A valine on the first helix of the target, a DUF7417 domain-containing protein, sits in the middle of the binding site, ringed by side chains from a 94-residue minibinder. Every structure here is modelled, and every verdict on binding is a prediction drawn from that modelling, not a measurement.

Target sequence: MSKMGNLVVELIDYESGNLDDTDTLDLFAKLVKSGFAWSLQGHYGRTAQSLINEGWISETGEVLAYP

Starting binder: SNSPAARAQARLDRRRLKMFRRMLRHRIDYLQRKIAAGSPDLARDQRILSTKQRMYAVVHEGIKRGLSIKAVMDQFTDDDNVAFFQIMGPDPPQ

Computed backbone of the complex, before any changes:
Amino acid sequence: MSKMGNLVVELIDYESGNLDDTDTLDLFAKLVKSGFAWSLQGHYGRTAQSLINEGWISETGEVLAYP
Amino acid sequence: SNSPAARAQARLDRRRLKMFRRMLRHRIDYLQRKIAAGSPDLARDQRILSTKQRMYAVVHEGIKRGLSIKAVMDQFTDDDNVAFFQIMGPDPPQ
Repeated sequence: MSKMGNLVVELIDYESGNLDDTDTLDLFAKLVKSGFAWSLQGHYGRTAQSLINEGWISETGEVLAYP
Repeated sequence: SNSPAARAQARLDRRRLKMFRRMLRHRIDYLQRKIAAGSPDLARDQRILSTKQRMYAVVHEGIKRGLSIKAVMDQFTDDDNVAFFQIMGPDPPQ
């Protein structure tokens, strides 16, 4: 399965409520790093920006802290 | 013969595929409404819609045939999967 295919499955798990906080941070870090967080509208861009503003993820998509 | 672990994995894969189909339906419906309301870049939006609709058909068929999530996802290119992430919903008003 490709890297993009794995990311789709992770997003499926997120939408299903099946990611814990650590896995959620890792997902949003990948979305920031890939640029998908900003190229698409709605929940994902707002949540990614909140995670960056709160110091959980860097602007380049690196996780800075885990809960 | 099926192990308990194999049956659990098959149930998880089926739930994932049904969620994937639901997510695709929602994104297709949104993009169809966006186009109907007047898309600023109609050609781009129509290309993305066509890809999402093809992905929906593949996922739907995979569910019917009892395929694993891997077997379904292996039918998609990275470009297909990019289309899944595109046009997920509106931004909030400025």

That valine is V8. Binder helix 1 lies along target V8, I12 and their neighbours, helix 3 meets the target's N-terminal end, and helix 4 reaches target M4, F36 and L40. Each step makes replacements in the incumbent, the best binder so far, and is judged against it.

## Step 1: Positions 16 and 20

R16F/F20L is predicted to impair binding severely. In binder helix 1, R16 forms a salt bridge with target D13, and F20 covers target V8 and I12. The variant docks differently, with F16 in the hydrophobic patch around target L11 and F36, and L20 without a lasting partner.

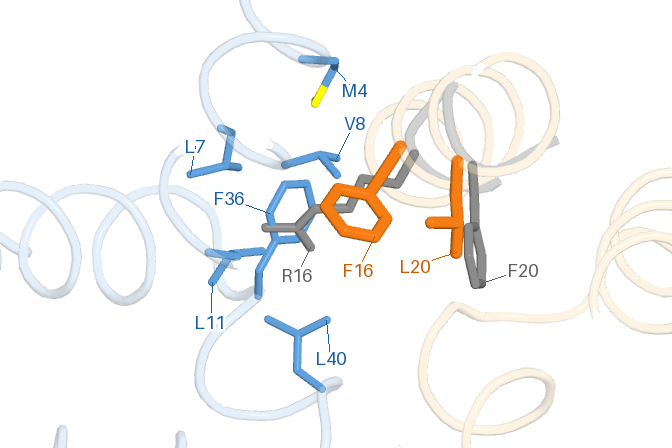
R16F/F20L near target V8, L11 and F36, with the old binder laid onto the new pose, old side chains gray, new ones orange and target residues blue. Here and below, any dashes link polar atoms that lie close in one sampled model; only those that persist from model to model count as bonds in the text.

## Step 2: Positions 85 and 88

F85L/M88W is expected to help. In helix 4, the smaller L85 keeps target F36 and L40 but gives up M4, L7, V8 and L11. In the following loop, W88 retains methionine's contacts with target L40 and Y44 and adds L11 and Q41, while binder R27 gains a hydrogen bond to Q41. The broad indole may offset leucine's shorter reach, though neither replacement is tested alone. Both carry forward.

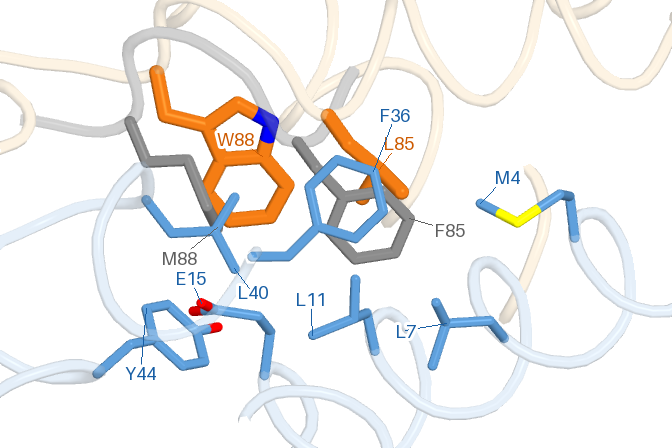
F85L/M88W beside target L11, F36, L40 and Y44.

## Step 3: Position 91

D91F is expected to hurt. The loop aspartate forms a salt bridge with target R46, whereas phenylalanine finds no stable contact. A charge pair seems to be lost with little in return.

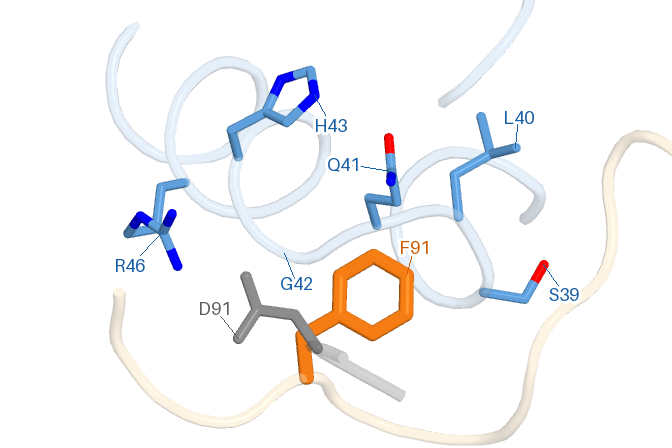
D91F near target G42, H43 and R46.

## Step 4: Positions 23, 69, 84 and 91

M23L/I69P/F84W/D91E is far less likely to bind, by the model. No reliable pose emerges, so the new contacts are unknown. I69 had touched target V9 from helix 3, and proline, lacking a backbone NH, could disrupt that helix, but the other replacements may contribute.

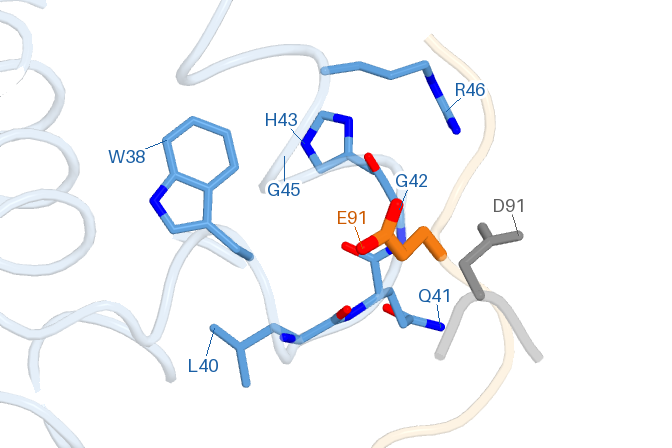
D91E near target H43 and R46, with the variant laid onto the incumbent's pose.

## Step 5: Position 81

N81F is predicted to improve binding. From helix 4, asparagine rests against target M4 and V8; phenylalanine keeps both and adds G5. Glycine has no side chain and leaves a shallow hollow on a helix, which a flat, nonpolar ring plausibly covers better than an amide. F81 joins the incumbent.

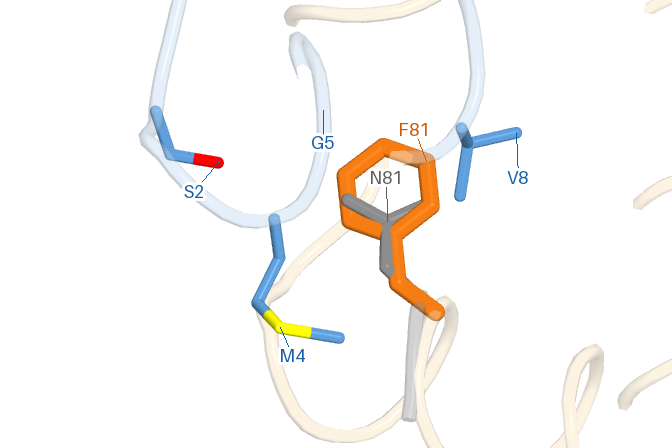
N81F against target M4, G5 and V8.

## Step 6: Positions 16, 20, 84 and 91

The predicted effect of R16Y/F20V/F84W/D91L is strongly negative. The variant cannot be placed with confidence. Removing the binder's salt-bridge partners for both target D13 and R46 is one possible cause, and shrinking F20 is another.

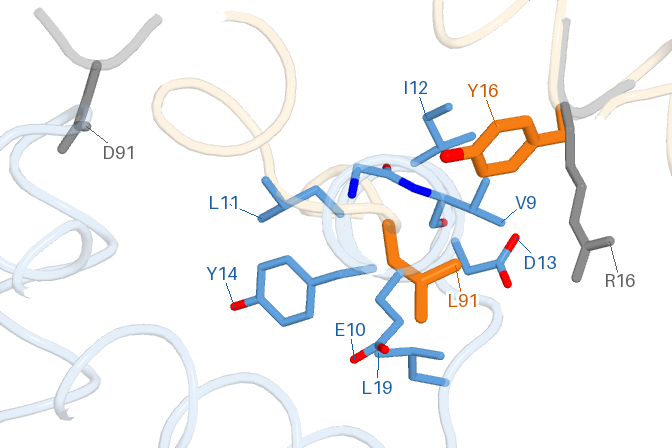
D91L and R16Y laid onto the incumbent's pose, with target V9, I12 and D13 drawn.

## Step 7: Positions 20, 81, 85 and 91

F20D/F81M/L85V/D91E is expected to hurt greatly. Its docking is too uncertain to read. In the incumbent's arrangement, D20 would put a charge against nonpolar target V8 and I12, which is usually costly because the charge must shed its water.

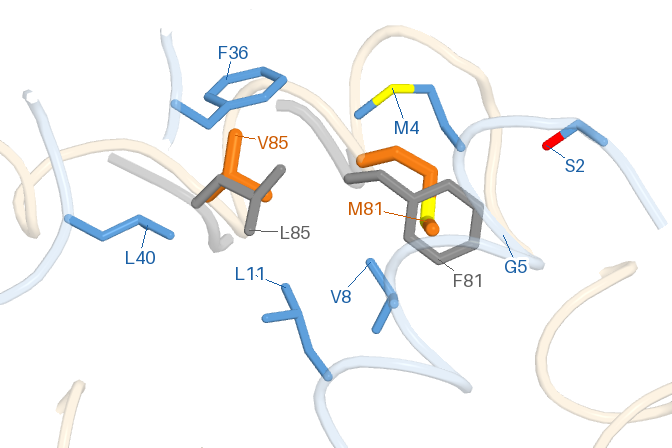
L85V and F81M laid onto the incumbent's pose, near target M4, V8, F36 and L40.

## Step 8: Positions 16, 81, 85 and 92

R16K/F81L/L85Y/P92V is predicted to impair binding sharply. K16 preserves the salt bridge to target D13 but loses V9, and L81 holds only target M4. Y85 spreads across the hydrophobic patch and hydrogen-bonds to the backbone of target V8. Extra contacts at one position do not guarantee a better design.

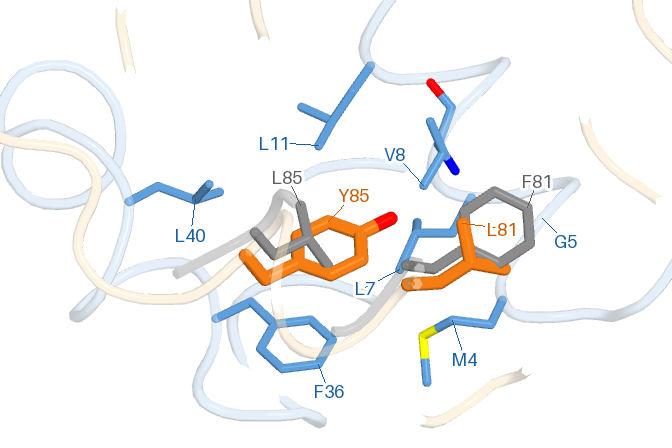
L85Y and F81L among target M4, V8, L11 and F36.

## Step 9: Position 16

R16F alone makes the design much less likely to bind, by the model. The ring still lies on target V9 and I12 and touches D13, but cannot form a salt bridge. Since the packing survives, the missing charge is the likeliest explanation.

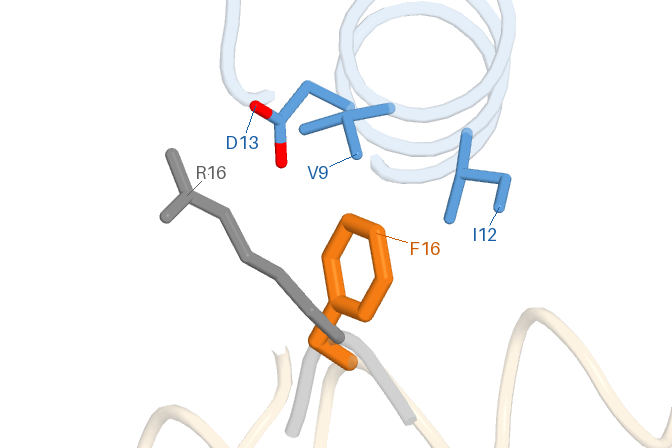
R16F beside target V9, I12 and D13.

## Step 10: Positions 15, 19, 81 and 91

R15K/M19L/F81L/D91V has a strongly negative predicted effect. K15 stays off the interface and L19 keeps methionine's partners, but L81 loses target G5. In the incumbent, D91 both pairs with target R46 and hydrogen-bonds to the backbone of G42 and H43; valine does neither. Suspicion therefore falls on positions 81 and 91.

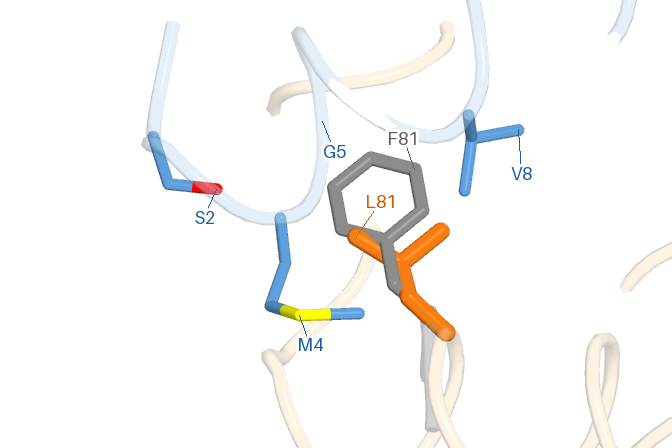
F81L near target M4, G5 and V8.

## Step 11: Position 20

F20Y is predicted to impair binding. Either ring contacts target V8 and I12, though binder R27 loses its hydrogen bond to target Q41. The added hydroxyl may suit this nonpolar surface poorly, but the contacts do not settle it.

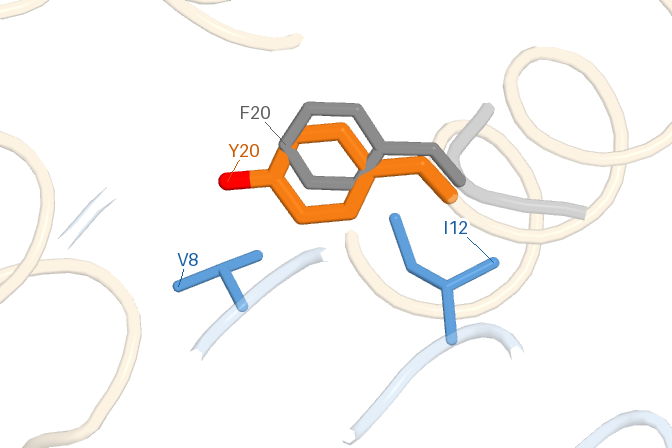
F20Y against target V8 and I12.

## Step 12: Positions 30 and 82

Y30F/V82T is expected to hurt. Position 30, in helix 1, has no persistent target contact either way, and T82 in helix 4 merely grazes target M4 and F36, where valine grazed M4. These contacts leave the outcome unexplained.

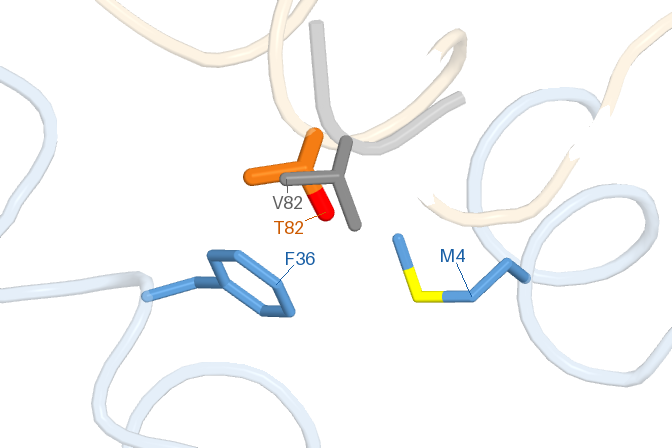
V82T near target M4 and F36.

## Step 13: Positions 27, 78, 81 and 90

For R27L/D78N/F81W/P90F, the predicted effect is large and negative. W81 keeps phenylalanine's partners, but hydrogen bonds disappear between binder D78 and target S2, and from binder R27 and the P90 backbone to target Q41. These polar losses may matter, although tryptophan's bulk cannot be excluded.

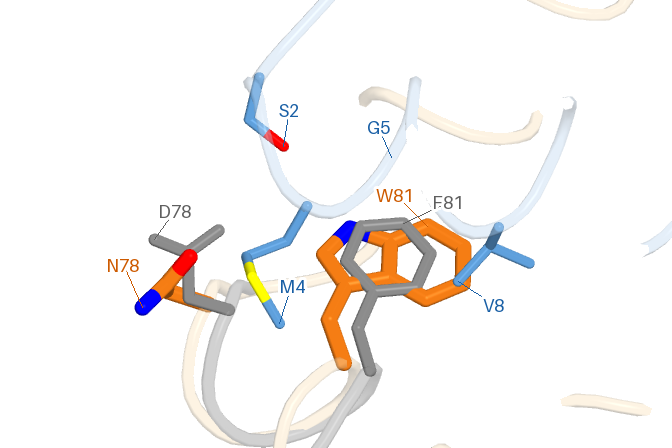
F81W and D78N beside target S2, M4, G5 and V8.

## Step 14: Positions 75, 81, 88 and 91

By the model, Q75M/F81L/W88Y/D91V is less likely to bind. M75 in helix 3 stays clear of the target, L81 loses target G5, Y88 loses target Y44, and V91 forfeits aspartate's polar contacts. Any of these losses could contribute.

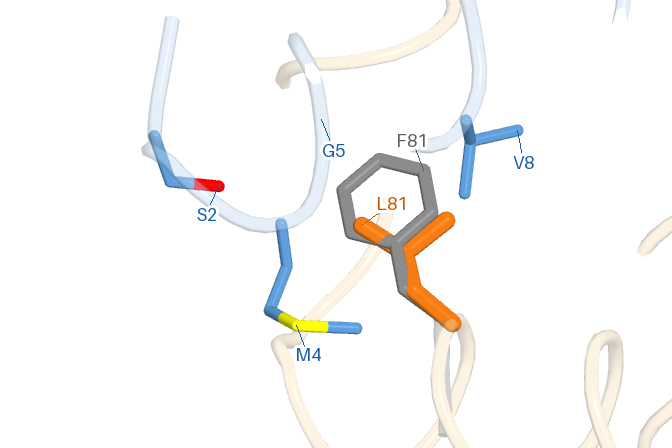
F81L with target S2, M4, G5 and V8.

## Step 15: Position 91

D91T has a negative predicted effect. Threonine hydrogen-bonds to target Q41 in place of aspartate's links to G42, H43 and R46. Together with D91F, this suggests that the site prefers a negative charge, and that polarity alone is insufficient.

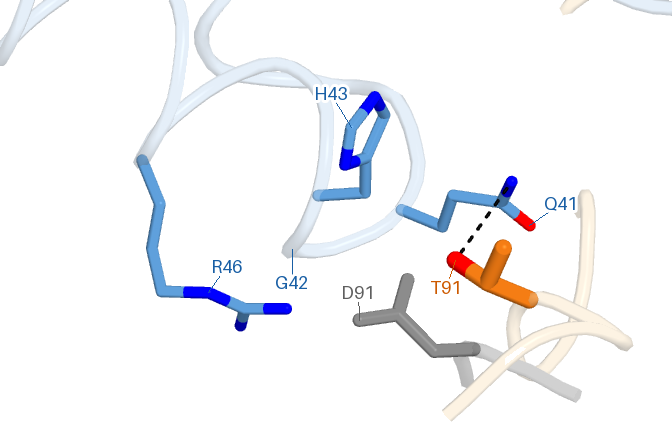
D91T near target Q41, G42, H43 and R46.

## Step 16: Position 81

F81Q is expected to hurt badly. Glutamine still reaches target M4 and V8, and trades packing on G5 for a hydrogen bond to its backbone. As with the original asparagine, an amide appears to cover this surface less well than a ring.

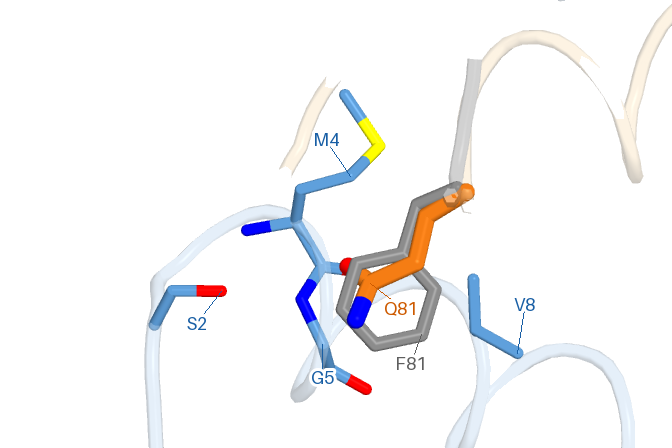
F81Q beside target M4, G5 and V8.

## Step 17: Positions 12, 81, 85 and 91

L12K/F81V/L85F/D91V is predicted to impair binding. Binder K12 lies outside the interface, and the restored F85 reaches further, to target L7, V8, L11 and L31. However, V81 loses target G5 and V91 loses the salt bridge, which may outweigh that gain.

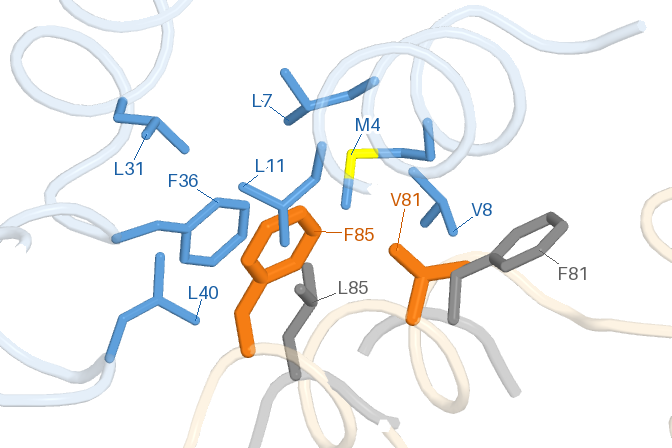
L85F and F81V among target M4, V8, L11, L31 and F36.

## Step 18: Positions 52, 62, 82 and 86

K52V/G62A/V82T/Q86I is more likely to bind, by the model. Loop residue I86 settles on target F36 and S39, where glutamine had no regular contact, and binder L85 gains target V8 and a backbone hydrogen bond to S39. Hydrogen bonds from binder R27 and D78 are lost. T82 only brushes the target, and V52 and A62 in helix 2 make no steady contact. The new packing is an attractive explanation, but no replacement is isolated. All four carry forward.

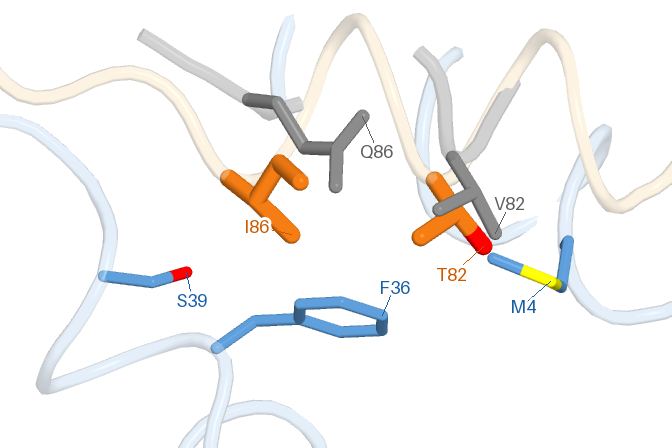
Q86I and V82T near target M4, F36 and S39.

## Step 19: Position 85

L85A is predicted to impair binding severely. Alanine retains only target F36, losing V8, L40 and the backbone hydrogen bond to S39. A methyl group is probably too small to fill this hydrophobic patch, and L85 stays.

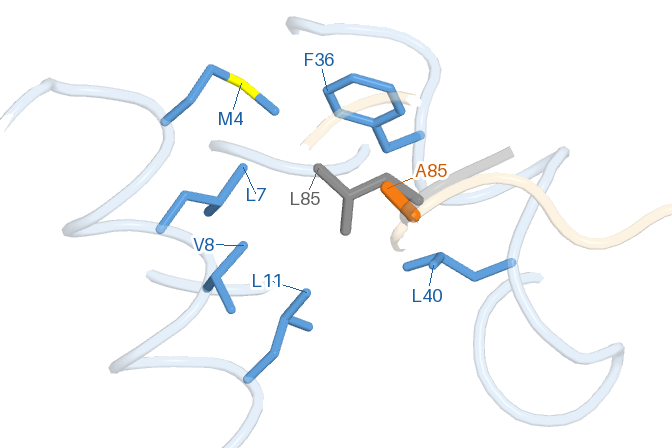
L85A facing target V8, F36 and L40.

## What the target wants

The best design is the incumbent from step 18, carrying K52V/G62A/N81F/V82T/F85L/Q86I/M88W. It has a confidently modelled interface and is predicted to bind far better than the start.

Final binder: SNSPAARAQARLDRRRLKMFRRMLRHRIDYLQRKIAAGSPDLARDQRILSTVQRMYAVVHEAIKRGLSIKAVMDQFTDDDFTAFLIIWGPDPPQ

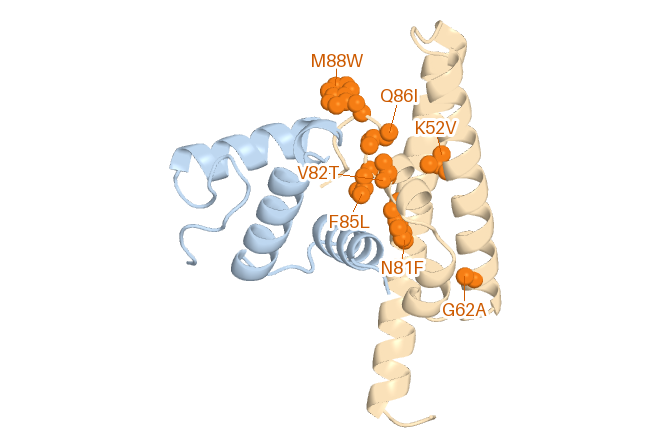
The final complex, with the target pale blue, the binder pale orange and side chains that differ from the start as orange spheres.

The predictions favor a nonpolar centre around target V8. Binder F81 covers target M4, G5 and V8, binder F20 spans V8 and I12, and position 85 needs a substantial hydrophobic side chain, such as leucine, against target F36 and L40. Binder M19, M23, M73, F84, I86 and W88 extend this surface, though their separate contributions are untested.

At the edges, the predictions favor complementary charge: arginine at binder position 16 for target D13, and aspartate at 91. The latter pairs with target R46 in earlier incumbents, although that pair is not among the final design's steady contacts. They argue against neutralizing either charge, putting an amide at 81 or a hydroxyl on the ring at 20, and trimming position 85 to alanine.